Substitutions in an antibody Fv directed at excisionase

The target is excisionase: MTLLTAQEIMQKYHYKKSTFYERRKECLLSDYQDAVILDGKTLINERRWEEFIQYRSEKKKRKLMGID

The starting Fv, numbered sequentially along each chain, is: VH: EVQLLESGGGLVQPGGSLRLSCAASGFTFSTHDMSWVRQAPGKGLEWVSSIHVALGEPYYADSVKGRFTISRDNSKNTLYLQMNSLRAEDTAVYYCARDYKEYEQPPIPFAVWGQGTTVTVSS VL: QAVLTQPASLSASPGASASLTCTLRSGINVRFYFIYWYQQKPGSPPQYLLRYFSDSDKQQGSGVPSRFSGSKDASANAGILLISGLQSEDEADYYCMIRDYIVLVFGGGTKLTVL

Co-folded model of the target and the binder:
């Protein structure tokens, strides 16, 4: 299991700070919320975060195709 | 023993208000996500509202948004649902529910349920 | 179109198996969701049974007999609750549920009769 800091995630995915914290909030509202560990600071389970990103991408593709 | 006990249900006219309470015991109340789920007579389950520890903000089903307010008082181990502008379709048994968490796993919503309190909205 | 569809009723004999389906609406892929299952007996609140995401990522509720298990049928876009060795006490309503971001959605429920 690989845990990354918020800074490391932002560097890996080229996120601005505001983007990361919006994605963290989205993640915490999903079935992938275990990707986020709050222990005085944010730690990210990399595998689960990648799965969350795939889920998010599929939802966006659904919207673009009008399936909803 | 984990227990959730709802109260505050009753008969109310359309447009009226009620406040439901859920007394919690047997666990550290402040560390768990809490929810309201309702069931109209002879019908299925419908999620109403949740309040999350990590986010600290409430979320609502579209059918109740703007009319219902979920809140919690950690000093009293009590969850509340303020219901305003009640409609006939709000008639249901209202259940209080708590999540369940295990280490490094997503929490399970509605893992522990109360007995329910009945709300009837009728002329 | 309902997000989750369950058959309204199902009957099976004691000792047999029952397979309860929870079909997701077209465009919502079962691959990405935990399927949560709840049991409700008449006059009682619901009780959590189990959840299933994959064989390596599943959880059985405390005290839930091992004859209850979850799975998915990807070709049918459905979650499945299997109850083997049916007993009369298994007669109940069964609900599936998913979390779609901030919204939690129940299926309509299946009334299981054991006779």

All structures and binding outcomes described here are computed, and none is measured.

When VH p.Gln105Val is introduced into the starting design, the first parent, predicted binding is greatly weakened. The CDR-H3 glutamine only grazes target Asp34, and the variant cannot be placed reliably on the target. So slight a contact does not explain the loss. The glutamine stays.

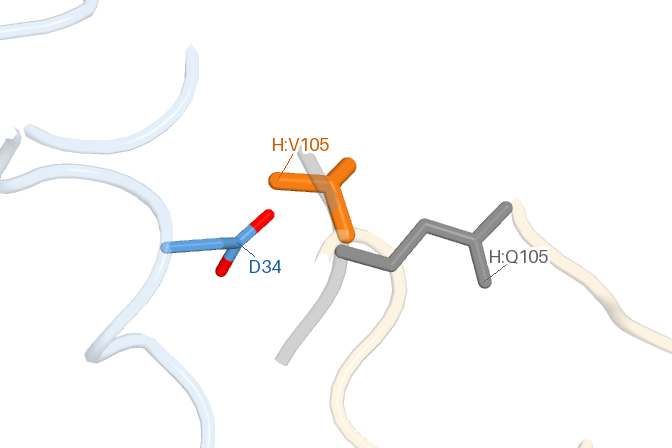
VH p.Gln105Val beside target Asp34, with the old side chain gray, the new one orange and target residues blue. Here and below, any dashes link polar atoms that lie close in one sampled model; only those that persist from model to model count as bonds in the text.

VL p.Arg99Met seems to diminish predicted affinity sharply. The CDR-L3 arginine lies against target Ser30 and Asp31 and forms a salt bridge with the latter. Methionine offers a long side chain without the charge or hydrogen-bond donors, which may be why no dependable complex emerges. The parent is kept.

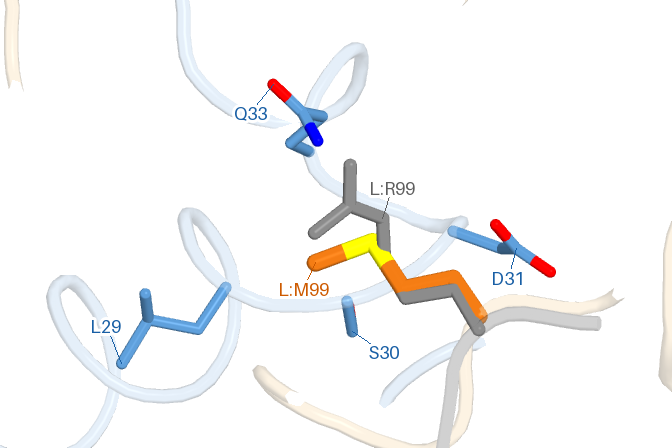
VL p.Arg99Met, laid onto the parent's pose, with target Leu29, Ser30, Asp31 and Gln33.

The likely effect of VL p.Arg31Leu with VL p.Tyr101Lys is weaker modelled binding, and neither is retained. VL Arg31 only brushes target Gln54, whereas VL Tyr101 rests against target Glu26, Tyr55 and Lys59. Replacing that ring with a positive charge near a lysine could be costly, but the variant's placement is uncertain and the two effects cannot be separated.

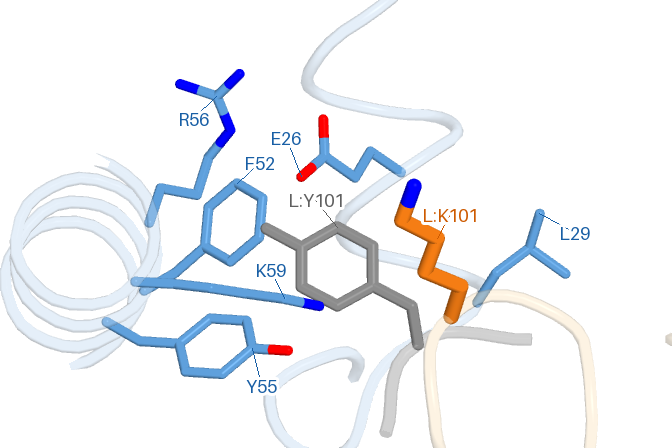
VL p.Tyr101Lys with target Glu26, Leu29, Phe52, Tyr55, Arg56 and Lys59.

In this model, VH p.Ala54Ile appears to leave the Fv better at binding. The CDR-H2 alanine scarcely reaches target Leu38, while isoleucine packs against target Leu28, plausibly burying more nonpolar surface. Elsewhere, VL Ile28 gains contact with target Arg62, and VH Glu104 leaves target Met1. This variant becomes the parent.

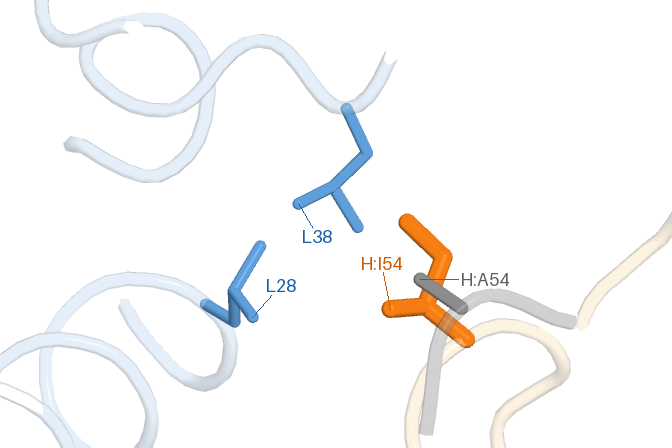
VH p.Ala54Ile with target Leu28 and Leu38.

When VL p.Asn29Asp and VL p.Tyr33Thr are introduced together, predicted binding is weakened. The asparagine only skims target Glu58; aspartate forms a salt bridge with target Arg62 but brings a like charge near that glutamate. Threonine gives up the tyrosine's packing on target Tyr55 and its hydrogen bond to target Arg62, and VL Asp100 loses its bonds to both. The new ion pair apparently cannot repay these costs, and the parent stands.

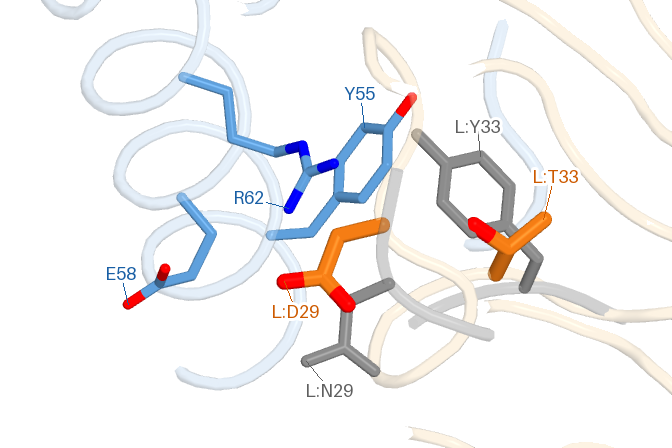
VL p.Asn29Asp and VL p.Tyr33Thr with target Tyr55, Glu58 and Arg62.

VL p.Arg99Pro seems to diminish computed affinity severely, leaving no well-defined binding mode. Proline cannot reproduce the arginine's salt bridge to target Asp31, and its constrained backbone may also distort CDR-L3. It is not carried forward.

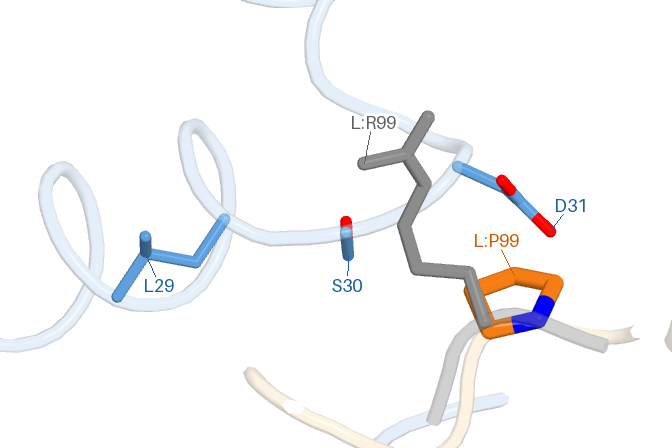
VL p.Arg99Pro, laid onto the parent's pose, with target Leu29, Ser30 and Asp31.

The expected effect of VH p.Leu55Val is that binding gets weaker. Leucine spans Lys25, Leu28 and Leu29 on a target helix. Valine, one carbon shorter, misses target Leu28 while keeping the other two, which suggests that reach matters as well as hydrophobicity. Leucine is retained.

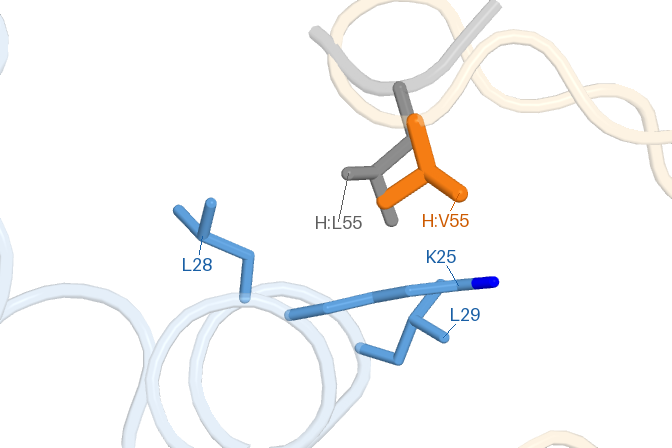
VH p.Leu55Val with target Lys25, Leu28 and Leu29.

In the model, VL p.Phe34Leu appears to leave the Fv worse at binding, and it is set aside. Both CDR-L1 side chains pack against target Asp31, and the variant adds a backbone hydrogen bond there. The cost may lie elsewhere: VH Ile54 parts from target Leu28, and VL Ile28 and VL Tyr33 lose contact with target Arg62, although VL Gly27 gains a backbone bond to it.

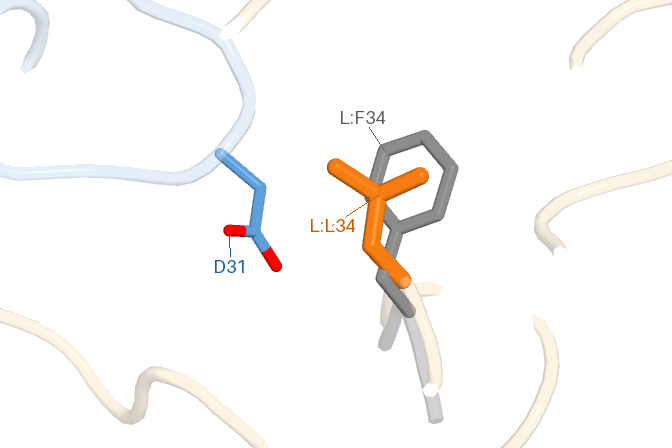
VL p.Phe34Leu with target Asp31.

When VL p.Phe34Leu is combined with VL p.Arg99Leu, predicted binding is greatly weakened. Both original residues meet target Asp31, and the variant has no trustworthy pose. The loss exceeds that of the previous step, pointing again to the arginine and probably its salt bridge. The parent is unchanged.

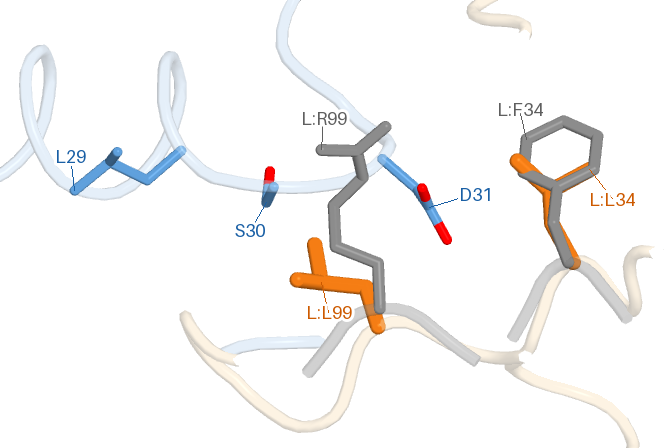
VL p.Arg99Leu and VL p.Phe34Leu, laid onto the parent's pose, with target Leu29, Ser30 and Asp31.

VL p.Arg99Ala with VL p.Tyr101Trp seems to diminish predicted affinity steeply. Alanine removes the charge paired with target Asp31, while tryptophan enlarges a ring that lies against target Glu26, Leu29 and Lys59. The complex cannot be modelled with confidence, and the pair is dropped. Losing the arginine could suffice, so little is learned about tryptophan.

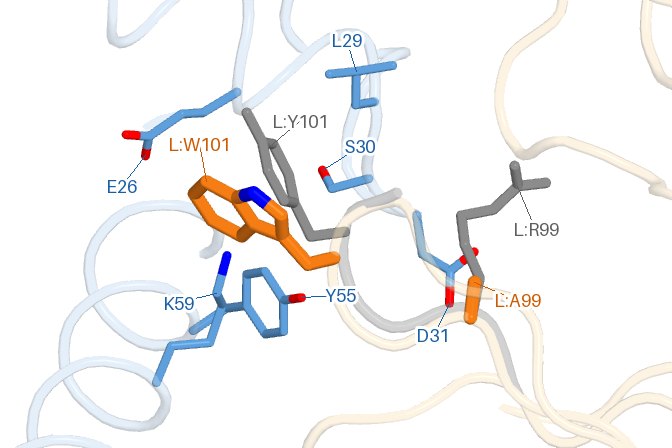
VL p.Tyr101Trp and VL p.Arg99Ala, laid onto the parent's pose, with target Glu26, Leu29, Ser30, Asp31, Tyr55 and Lys59.

The predicted effect of VL p.Tyr33Phe is that binding gets much stronger. Removing the hydroxyl ends a hydrogen bond to target Arg62 but leaves the ring on target Tyr55. VH Tyr100 now meets target Gln33, and VH Tyr103 meets target Leu28 and Leu38, while some VH packing on target Leu29 and Asp34 lapses. The ring seems to be the useful part, though the local contacts do not explain so large a gain. This variant becomes the parent.

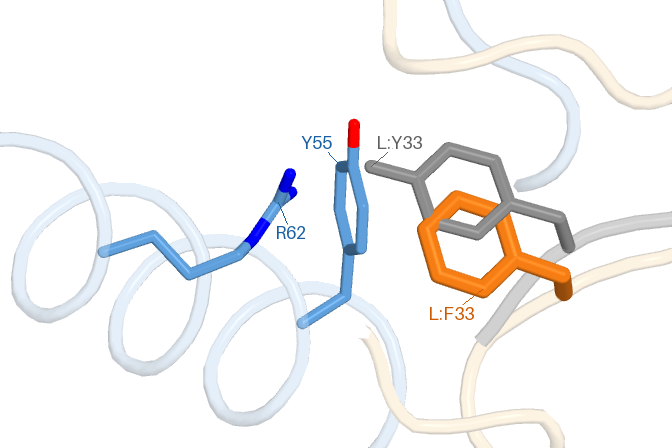
VL p.Tyr33Phe with target Tyr55 and Arg62.

In this model, VL p.Phe53Lys appears to leave the Fv no better or worse at binding. The CDR-L2 phenylalanine rests on target Tyr32, whereas lysine only brushes target Tyr32 and Glu51. That packing may be dispensable, or offset by contacts shifting elsewhere. The parent keeps phenylalanine.

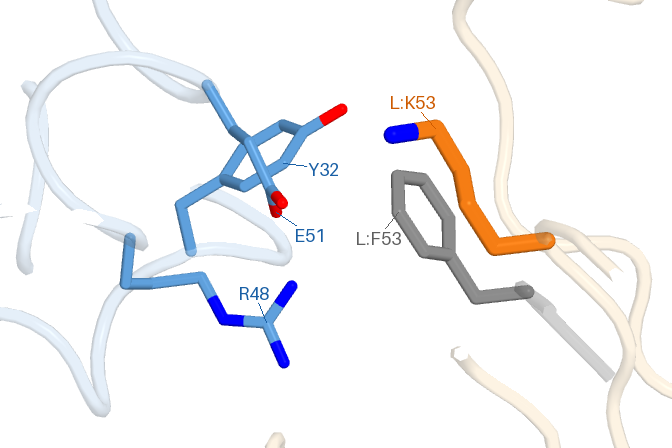
VL p.Phe53Lys with target Tyr32, Arg48 and Glu51.

When VL p.Ile28Asp and VL p.Phe34Glu enter the parent, computed binding is greatly weakened, with no reliable pose. The isoleucine only grazes target Arg62, but the phenylalanine now lies against target Asp31, Tyr32 and Arg48. Repulsion between glutamate and target Asp31 is a plausible cause, though neither substitution is tested alone. Both are discarded.

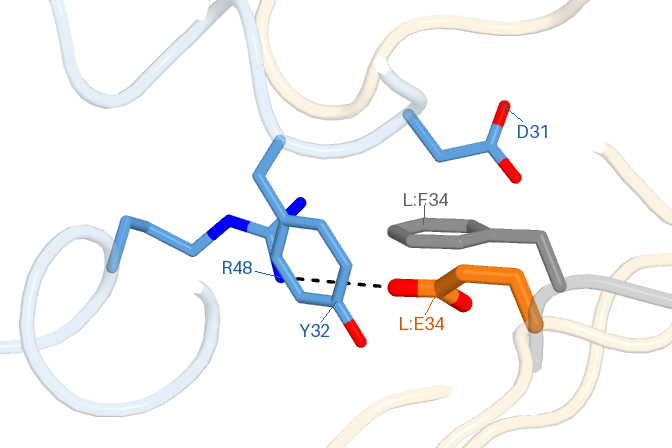
VL p.Phe34Glu with target Asp31, Tyr32 and Arg48.

VH p.Tyr103Pro with VL p.Phe34Asn seems to enhance predicted affinity. Proline makes no lasting contact, giving up the tyrosine's packing on target Leu28 and Leu38 and a backbone bond to target Gln33. Asparagine trades the phenylalanine's broad contact for packing on target Asp31 alone, with side-chain and backbone hydrogen bonds. VH Leu55 and VH Tyr59 also regain target Leu29. An amide is a natural partner for a carboxylate, but the credit belongs to the pair, and both pass into the new parent.

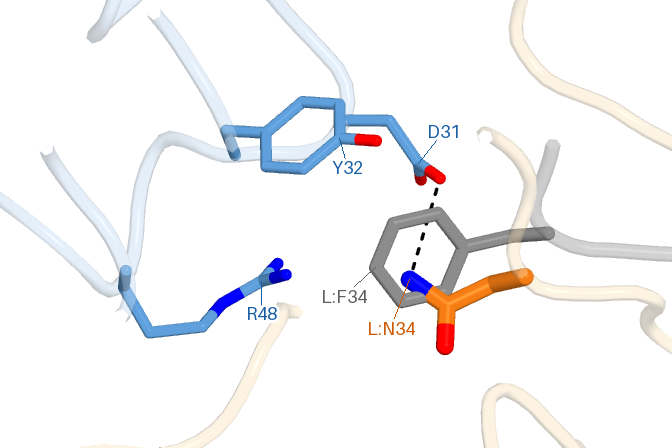
VL p.Phe34Asn with target Asp31, Tyr32 and Arg48.

The likely effect of VL p.Asn34Gly with VL p.Asp57Pro is weaker modelled binding. Glycine keeps only the backbone bond to target Asp31. Proline removes a CDR-L2 salt bridge to target Arg47, along with a like-charge approach to target Glu51. Either lost attraction could matter, and the parent stands.

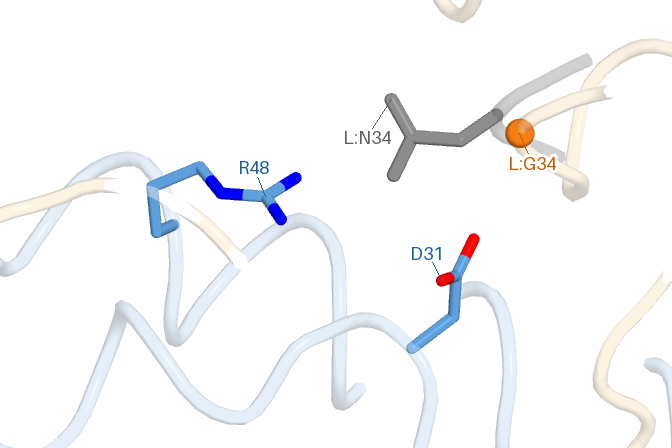
VL p.Asn34Gly with target Asp31 and Arg48.

In the model, VH p.Glu104Asn appears to leave binding about the same. The CDR-H3 glutamate lies against target Met1, while asparagine only skims target Met1, Asp34 and Ile37. VL Arg31 also loses a hydrogen bond to target Gln54. Neither contact seems to contribute much, and the glutamate stays.

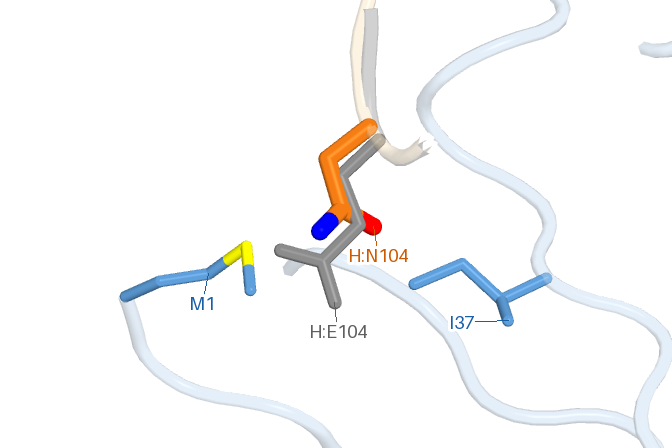
VH p.Glu104Asn with target Met1 and Ile37.

When VH p.Glu104Val is introduced, predicted binding is essentially unchanged. Valine packs against target Met1 as glutamate does, suggesting that charge is unimportant here. The parent is kept.

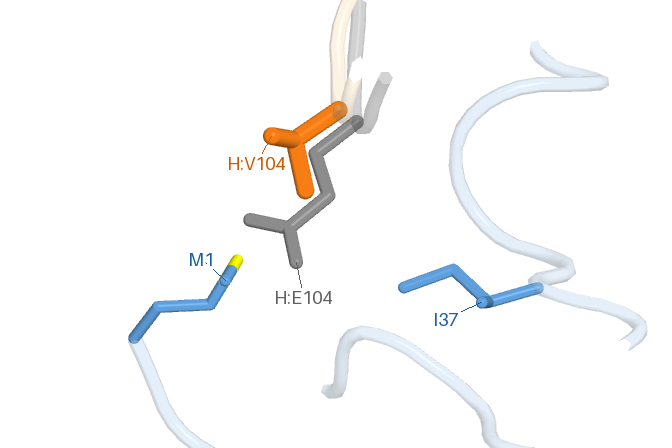
VH p.Glu104Val with target Met1 and Ile37.

VL p.Asp100Tyr seems to diminish predicted affinity sharply. Although close to the like charge of target Asp68, the CDR-L3 aspartate forms salt bridges with target Lys59 and Arg62 and a hydrogen bond with target Tyr55. A bulky neutral ring probably cannot sustain this network, and no convincing pose is found. The aspartate remains.

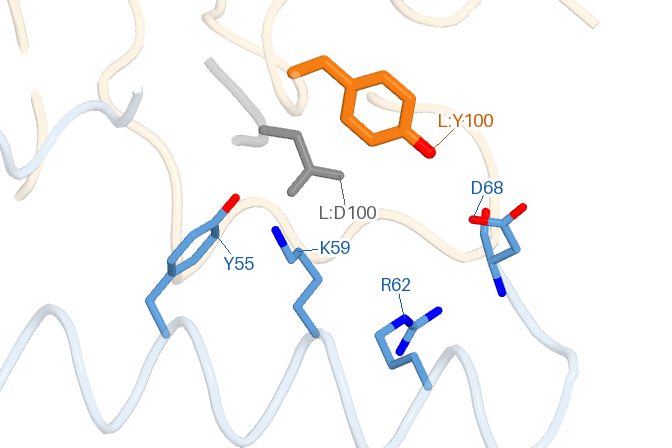
VL p.Asp100Tyr with target Tyr55, Lys59, Arg62 and Asp68.

The best design overall carries VH p.Ala54Ile, VH p.Tyr103Pro, VL p.Tyr33Phe and VL p.Phe34Asn. It is predicted to bind far better than the start, through a confidently modelled interface. Its sequence is: VH: EVQLLESGGGLVQPGGSLRLSCAASGFTFSTHDMSWVRQAPGKGLEWVSSIHVILGEPYYADSVKGRFTISRDNSKNTLYLQMNSLRAEDTAVYYCARDYKEPEQPPIPFAVWGQGTTVTVSS VL: QAVLTQPASLSASPGASASLTCTLRSGINVRFFNIYWYQQKPGSPPQYLLRYFSDSDKQQGSGVPSRFSGSKDASANAGILLISGLQSEDEADYYCMIRDYIVLVFGGGTKLTVL

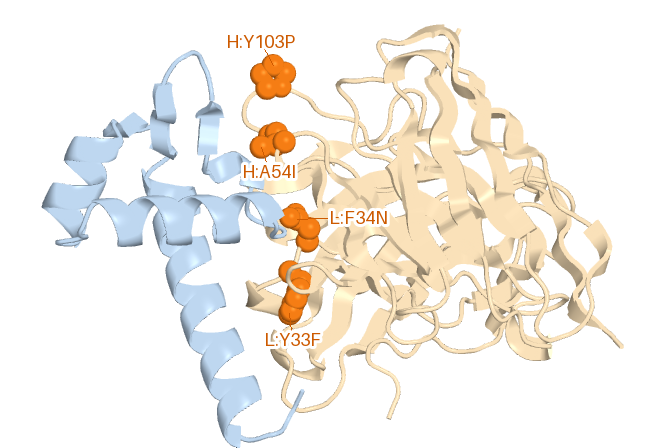
The whole final complex, with the target pale blue, the binder pale orange and side chains that differ from the start as orange spheres.

The predictions favor a binder that surrounds target Asp31 with hydrogen-bond donors: VL Arg99, VL Tyr36 and, in company with VH Pro103, VL Asn34. Every variant lacking that arginine fares far worse, although the final model shows it packing without its earlier salt bridge. Beside it, VL Asp100 supplies the small acidic side chain that suits target Lys59 and Arg62.

They also favor aromatic rings around target Tyr55, namely VL Phe32, VL Tyr101 and VL Phe33, the last much preferred to tyrosine. Target Leu28 and Leu29 call for nonpolar side chains with enough reach, as in VH Ile54 and VH Leu55. VH position 104 and VL position 53 tolerate the substitutions tried. The changes to avoid are removing either charge at VL positions 99 and 100, placing valine at VH position 55 or 105, and placing leucine at VL position 34. On the weaker evidence of paired substitutions, glutamate or glycine at VL position 34 and loss of the rings at VL positions 33 and 101 are also disfavored.